Side-chain preferences at a nanobody interface with Staphylococcus aureus MW0995

A surface that mixes hydrophobic and acidic side chains poses a chemical problem: a binder must cover the nonpolar groups without stranding the neighbouring carboxylates away from water or hydrogen-bond partners. The UPF0358 protein MW0995 of Staphylococcus aureus presents such a site, formed mainly by helices. The structures and effects on binding described here all come from calculation rather than experiment.

The target sequence is MAKQATMKNAALKQLTKDADEILHLIKVQLDNLTLPSCPLYEEVLDTQMFGLQKEVDFAVKLGLVDREDGKQIMLRLEKELSKLHEAFTLV

The starting nanobody sequence is QLQLVESGGGLVQAGGSMRLSCAASGSIYIYNVGWHRQAPGKQRELVAAIYLSGTNYDDSVKGRFTISRDNTKNTVYLQMNSLKVEDTAVYYCARDSLRRPGEPDYWGQGTQVTVSS

This is the structural model for those sequences.
């Protein structure tokens, strides 16, 4: 149906926008590894990643987003966050 | 603030299986989380760890233990199969600091696992 396809497109667009905002936070930290990190940064990233996962799960349950597309949204962010984790371990 | 509560321990016969749970009072999604154990008279040792994109195991448990997580419940699990008497210990859940990987900043109180022959 045209309304269902419009809702699916809107859901994927919104999830992608939310993911890009988190990606920006990760990349800012990656670009500024020499700055002191504060506990609030860790809490902000944790909260944002968890929240996005809940948004993706909700959209998949409603049939608005394919499970594979949801996985790829999260995987892109998790790969970038893994670079940040590795940067903290290389001392 | 963050609290980690272990459960699922007890008495089991050698060759048996057991699943431990570590419930967190808040999100632990981006953090490394590990299971450690301490046998009587021994130092506490890392047994298994889970990251966003992977897991790691001590050689003594590879192929027998599996760490996993359920982010919707803020819970990390340790499935222990083919248990040996040498696995007898208090098992602790720990979360690493993001800035100091490998250095836990929160610990649970532990759950006893006893494997009888």
């Amino acid at each position: 149906m045209a309304k269902q396809a419009t809702m699916k497109n809107a859901a994927l667009k919104q999830l992608t926008k939310d993911a890009d905002e988190i990606l920006h936070l990760i990349k800012v930290q990656l670009d500024n590894l020499t700055l002191p990190s504060c506990p609030l940064y860790e809490e902000v990233l944790d909260t944002q990643m968890f929240g996005l996962q809940k948004e993706v799960d909700f959209a998949v349950k409603l049939g608005l987003v394919d499970r594979e597309d949801g996985k790829q949204i999260m995987l892109r962010l998790e790969k970038e966050l893994s670079k940040l984790h590795e940067a903290f371990t290389l001392v | 603030q963050l609290q980690l509560v272990e459960s699922g321990g007890g008495l089991v016969q050698a060759g048996g299986s057991m699943r431990l749970s570590c419930a967190a009072s808040g999100s632990i999604y981006i953090y490394n989380v590990g299971w450690h154990r301490q046998a009587p008279g021994k130092q506490r040792e890392l047994v298994a760890a889970i990251y966003l994109s992977g897991t790691n195991y001590d050689d003594s448990v590879k192929g027998r233990f599996t760490i996993s997580r359920d982010n919707t419940k803020n819970t990390v699990y340790l499935q222990m199969n083919s248990l040996k008497v040498e696995d007898t210990a208090v098992y602790y859940c720990a979360r690493d600091s993001l800035r100091r990987p490998g250095e836990p900043d929160y610990w649970g109180q532990g759950t006893q696992v006893t494997v009888s022959s």

Numbering runs sequentially along each chain and follows no antibody scheme. Each mutant is made from and compared with the parent sequence, the best design up to that point. All mutations lie in the nanobody's binding loops, CDR1 to CDR3.

The first mutation, L52N, replaces a CDR2 leucine lying against target E78 and L81. Predicted affinity is essentially unchanged, and the parent sequence stays. Asparagine keeps those contacts and hydrogen-bonds to target S82 and the E78 backbone, perhaps just repaying the cost of burying an amide.

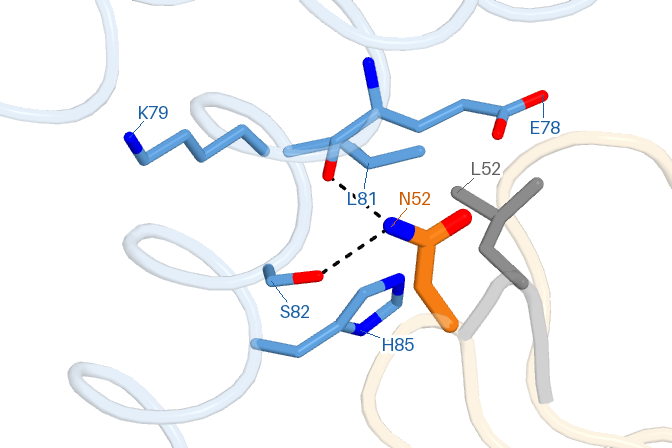
L52N is shown near target E78, L81 and S82, with the old side chain gray, the new one orange and target residues blue. Only one of the repeated predictions is pictured each time, with dashes for its possible hydrogen bonds; only those that persist from model to model count as bonds in the text.

N32E and S97N alter residues that only graze target H85 and E42, respectively. The pair is predicted to be tolerated but is not retained. Glutamate remains marginal to target H85 and the new asparagine finds no steady partner, suggesting that both positions are peripheral.

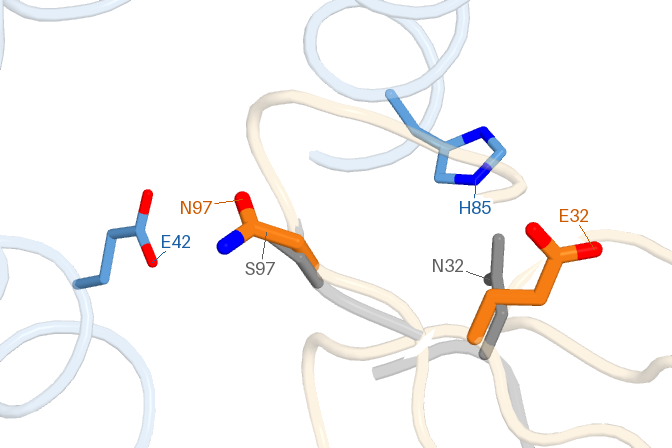
N32E and S97N are shown with target E42 and H85.

Y29F is combined with L98F. The CDR1 tyrosine rests on target M49 and M74 and hydrogen-bonds to Q53 and E78, while the CDR3 leucine meets target E42, H85 and F88. Predicted affinity rises, and both mutations enter the parent sequence. Binder F29 exchanges the hydroxyl's bonds for packing against target F50 and Q53, and binder F98 reaches further, to target Y41, L81 and L84. Better nonpolar coverage is a plausible cause, although this mutant cannot apportion the credit.

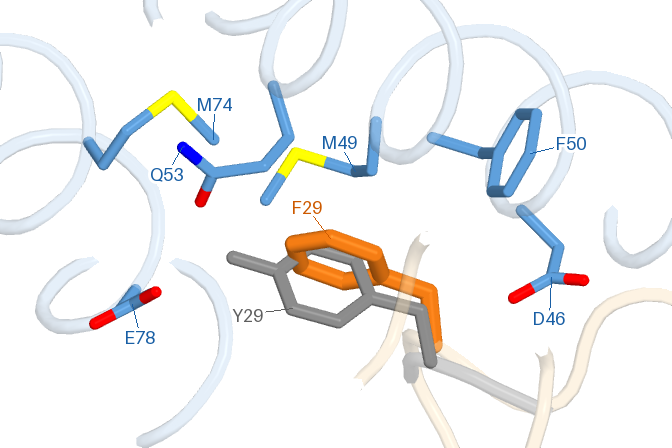
Y29F is shown among target M49, F50, Q53, M74 and E78.

S53G removes a CDR2 side chain that scarcely reaches target S82. The calculation shows no clear preference, so serine stays. The nanobody shifts and glycine brushes target E78; the serine apparently contributes little in this setting.

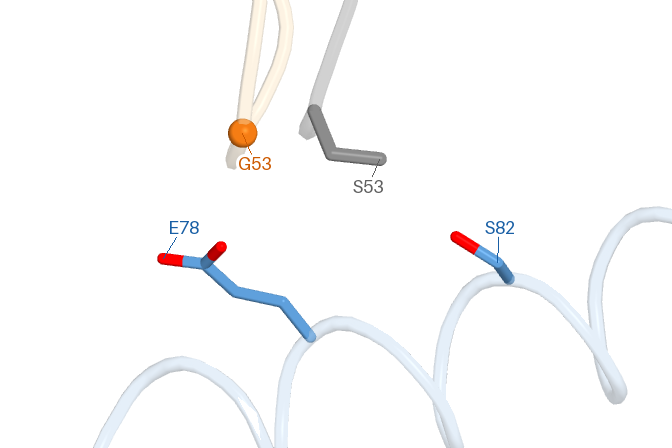
S53G is shown beside target E78 and S82.

Y51I replaces a CDR2 tyrosine that has no stable contact with the target. The mutation is favored by the calculation and carried forward. Isoleucine settles against target H85, while binder L52 regains contact with target E78 and binder S53 hydrogen-bonds to that glutamate. The smaller residue may let the whole loop sit better.

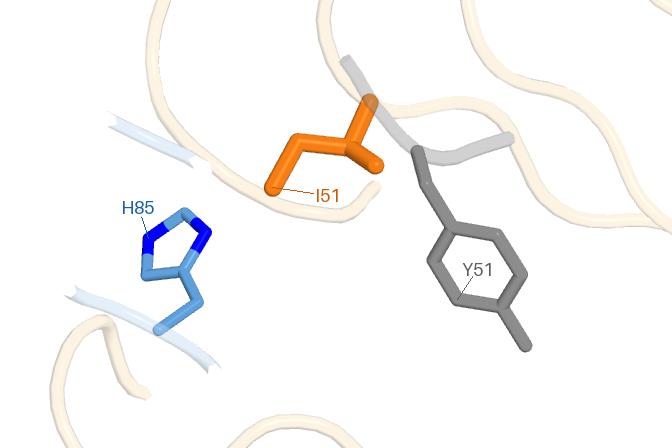
Y51I is shown with target H85.

S53G is now made in the new parent sequence, where the serine bonds to target E78. Predicted affinity is probably lower, and serine is kept. Glycine loses the hydrogen bond, which could explain why a previously neutral mutation now seems costly.

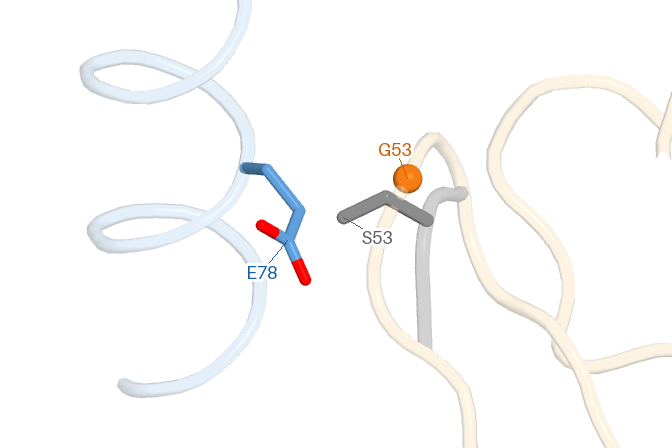
S53G is shown next to target E78.

Another mutant joins S53G to F98L, altering both that serine and the ring that contacts target E42, L45, L81, L84, H85 and F88. Predicted affinity falls sharply, and no reliable binding geometry emerges. Since S53G alone has a less certain cost, loss of the ring probably accounts for most of the fall.

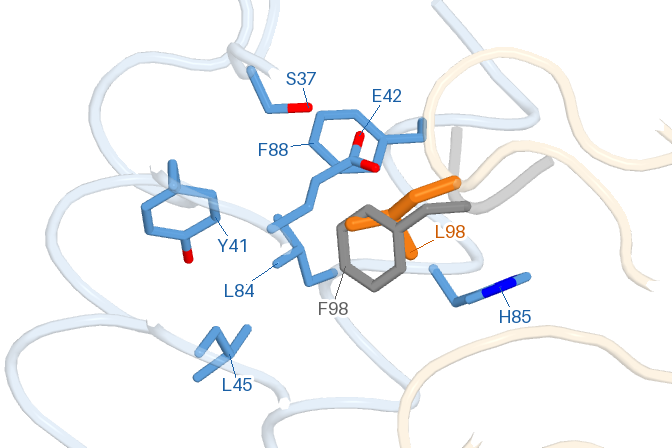
F98L is shown among target E42, L45, L84, H85 and F88.

F29W and I51G change the phenylalanine against target M49, F50 and Q53 and the isoleucine against target H85. The combination is strongly disfavored by the calculation. Tryptophan trades target F50 for M74, glycine makes no lasting contact, and binder I30 leaves target M49 and L81. Crowding by the larger ring or loosening of CDR2 could each be responsible.

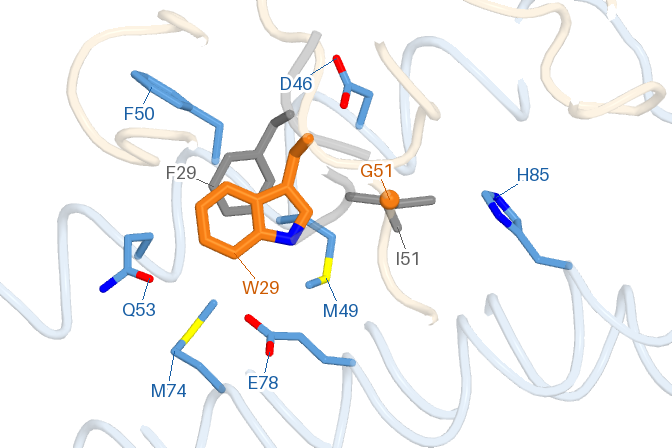
F29W and I51G are shown with target M49, F50, Q53, M74 and H85.

F98H changes only the ring seated among target L45, L81, L84 and F88. It is predicted to be severely damaging, and the nanobody can no longer be placed with confidence. Histidine is aromatic but smaller and more polar, which suggests that this patch needs hydrophobic bulk.

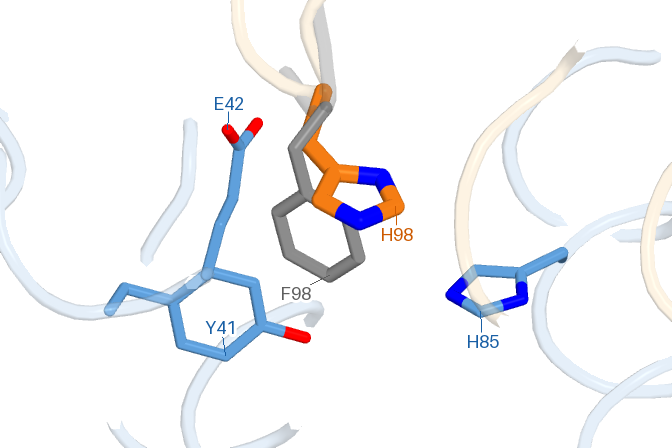
F98H is shown near target Y41, E42 and H85, with the old binder superimposed on the new pose.

I28H replaces a CDR1 isoleucine in only glancing contact with target D46. Predicted affinity is much lower. The histidine's backbone bonds to target D46, but binder F29 loses target F50 and binder I30 loses target M49. These changes hardly explain so large an effect; isoleucine may support the shape of the loop.

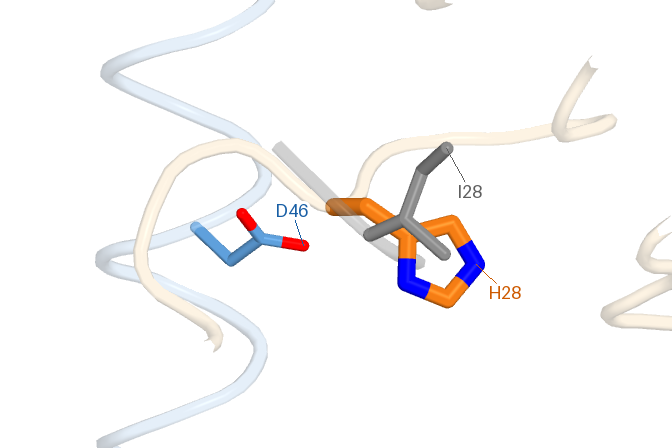
I28H is shown beside target D46.

F29L and R99V alter the ring on target M49, F50 and Q53 and a CDR3 arginine that touches target F88 and bonds to the L33 backbone. Predicted affinity falls steeply. The model offers no dependable arrangement of the complex, so the loss cannot be traced to either shortened side chain.

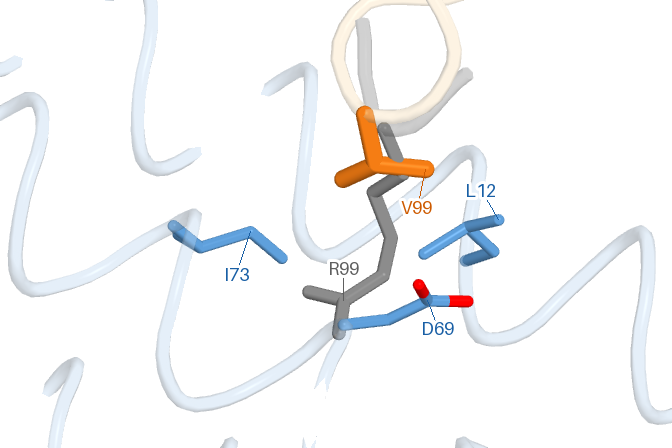
R99V is shown near target L12, D69 and I73, with the old binder superimposed on the new pose.

S27K replaces a CDR1 serine hydrogen-bonded to target D46. It is predicted to be advantageous and joins the parent sequence. Lysine lies along target D46 and hydrogen-bonds to T47. Its reach, and perhaps its positive charge, may suit this acidic stretch, although no salt bridge is modelled.

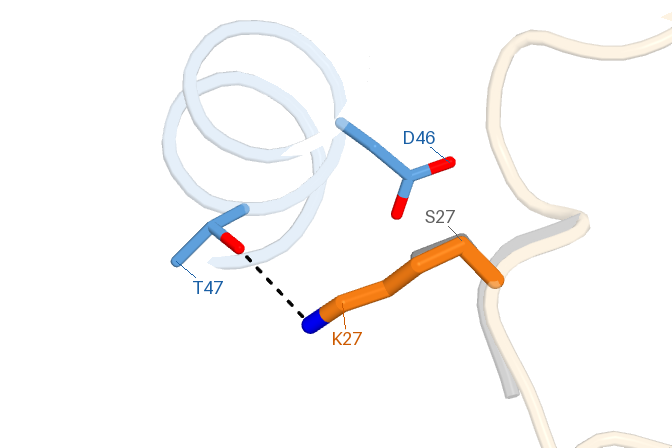
S27K is shown with target D46 and T47.

K27Y and R99M replace that lysine and the arginine, which now bonds to target L33 and S37 and touches F88. Predicted affinity holds about level, and neither mutation is adopted. Tyrosine leans on target E43 and D46, and methionine on target Q29, S37 and F88. Packing may substitute for hydrogen bonding here, though opposing effects could also cancel.

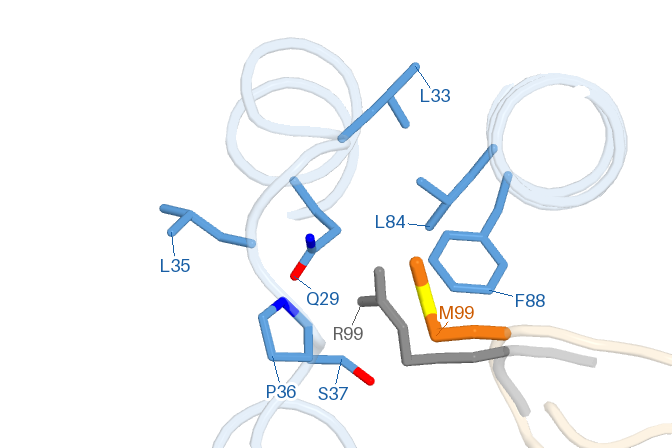
R99M is shown among target Q29, L33, S37 and F88.

S53K replaces the serine, whose side chain and backbone now bond to target E78. Predicted affinity is lower. Lysine forms a salt bridge with that glutamate, but binder L52 loses target M49 and binder F98 loses target L45 and H85. The charge pair seemingly fails to compensate for the close hydrogen bonding and packing it displaces.

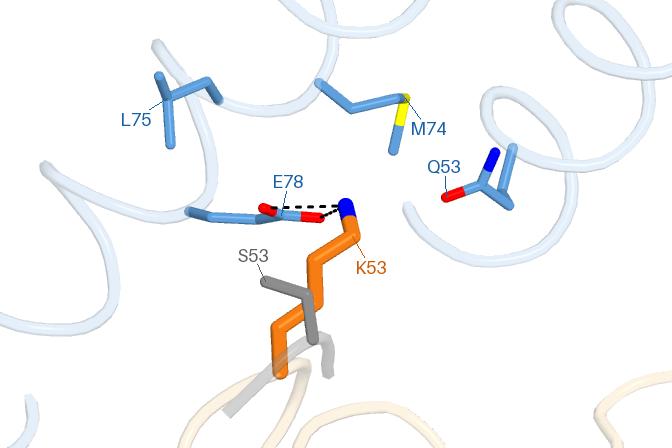
S53K is shown near target M74, L75 and E78.

F29Y restores a hydroxyl to the ring lying on target M49, F50 and Q53. The mutation is disfavored by the calculation. Tyrosine hydrogen-bonds to target Q53 instead of packing against it, possibly too little return for removing the hydroxyl from water. This implies that Y29F contributes to the earlier paired gain.

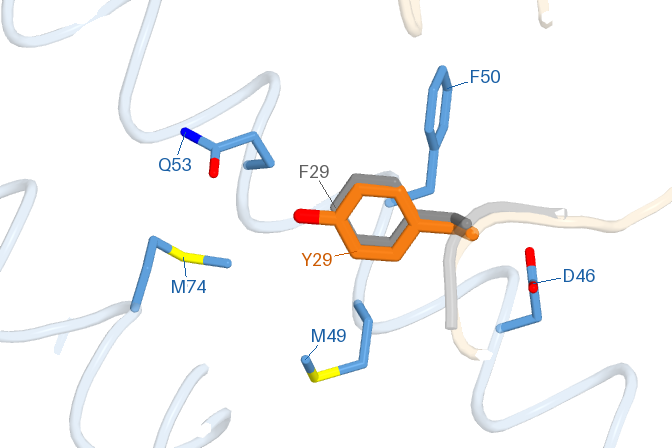
F29Y is shown with target D46, M49, F50 and Q53.

K27S and N32K change the lysine bonded to target T47 and an asparagine with no regular target partner. Predicted affinity falls slightly. Serine bonds to target D46 again, while the new lysine remains unengaged. The reversion is the likelier cause, given the earlier effect of S27K alone.

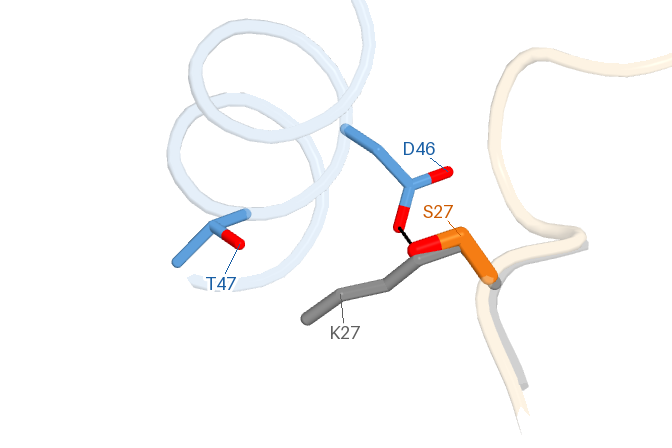
K27S is shown beside target D46 and T47.

S53R puts arginine in place of the serine bonded to target E78. It is predicted to be damaging. Arginine forms a salt bridge with target E78 and reaches L75, yet binder L52 loses target M49 and binder F98 loses target L45 and L84. As with lysine, a long side chain here appears to disturb packing elsewhere.

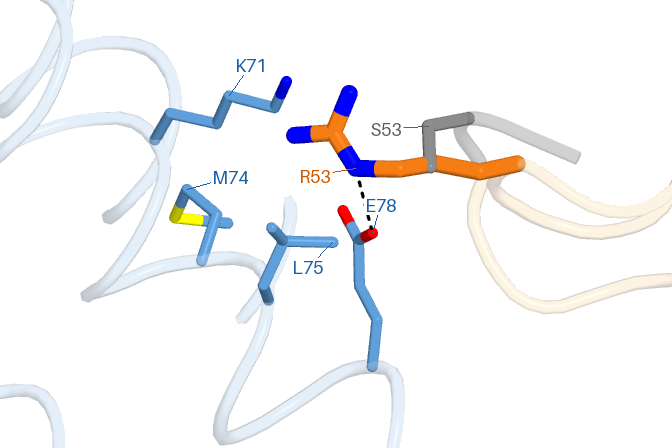
S53R is shown near target K71, M74, L75 and E78.

I28N and F29L replace the isoleucine skirting target D46 and the ring on target M49, F50 and Q53. Predicted affinity is far lower. The nanobody moves, and asparagine bonds to target T47 and the E43 backbone. Leucine keeps target M49 and F50 but loses Q53 and the backbone bond to D46, while binder K27 leaves its former partners. Either mutation could be unseating CDR1.

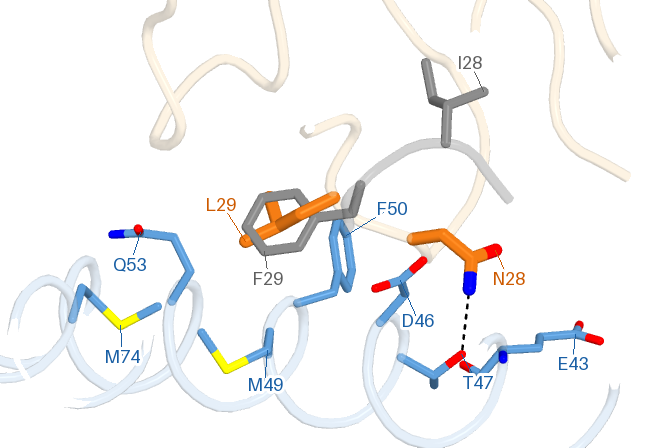
I28N and F29L are shown with target E43, D46, T47, M49 and F50.

The best design of the series therefore carries S27K, Y29F, Y51I and L98F. Its interface is confidently modelled, and its predicted affinity is much higher than that of the starting nanobody.

Its sequence is QLQLVESGGGLVQAGGSMRLSCAASGKIFIYNVGWHRQAPGKQRELVAAIILSGTNYDDSVKGRFTISRDNTKNTVYLQMNSLKVEDTAVYYCARDSFRRPGEPDYWGQGTQVTVSS

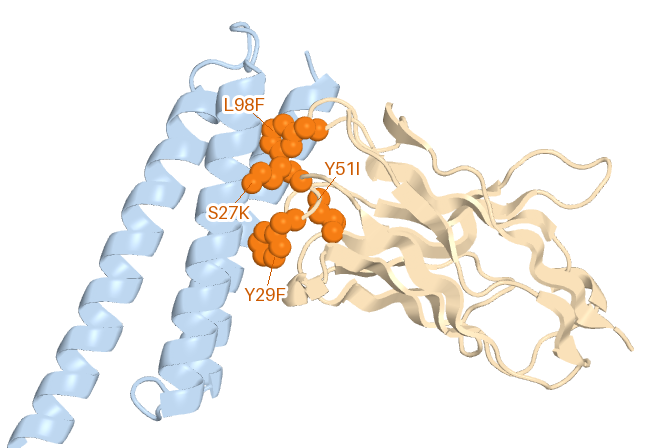
The whole complex is shown with the target pale blue, the binder pale orange and side chains that differ from the start as orange spheres.

The predictions favor an interface built around phenylalanine at binder positions 29 and 98, the former covering target M49, F50 and Q53 and the latter the patch around target L45, L81, L84 and F88. Between them, binder I30 adds nonpolar packing and the CDR1 backbone hydrogen-bonds to target D46. They also favor isoleucine at binder positions 28 and 51, possibly for loop shape, since the latter's contact with target H85 comes and goes. A small hydrogen-bond donor suits binder position 53, opposite target E78, and lysine is preferred to serine at position 27. Binder positions 32, 52, 97 and, in one pairing, 27 and 99 show some latitude. The calculations argue against a smaller or more polar residue in place of either phenylalanine, and against long cationic side chains at position 53, even when they form a salt bridge.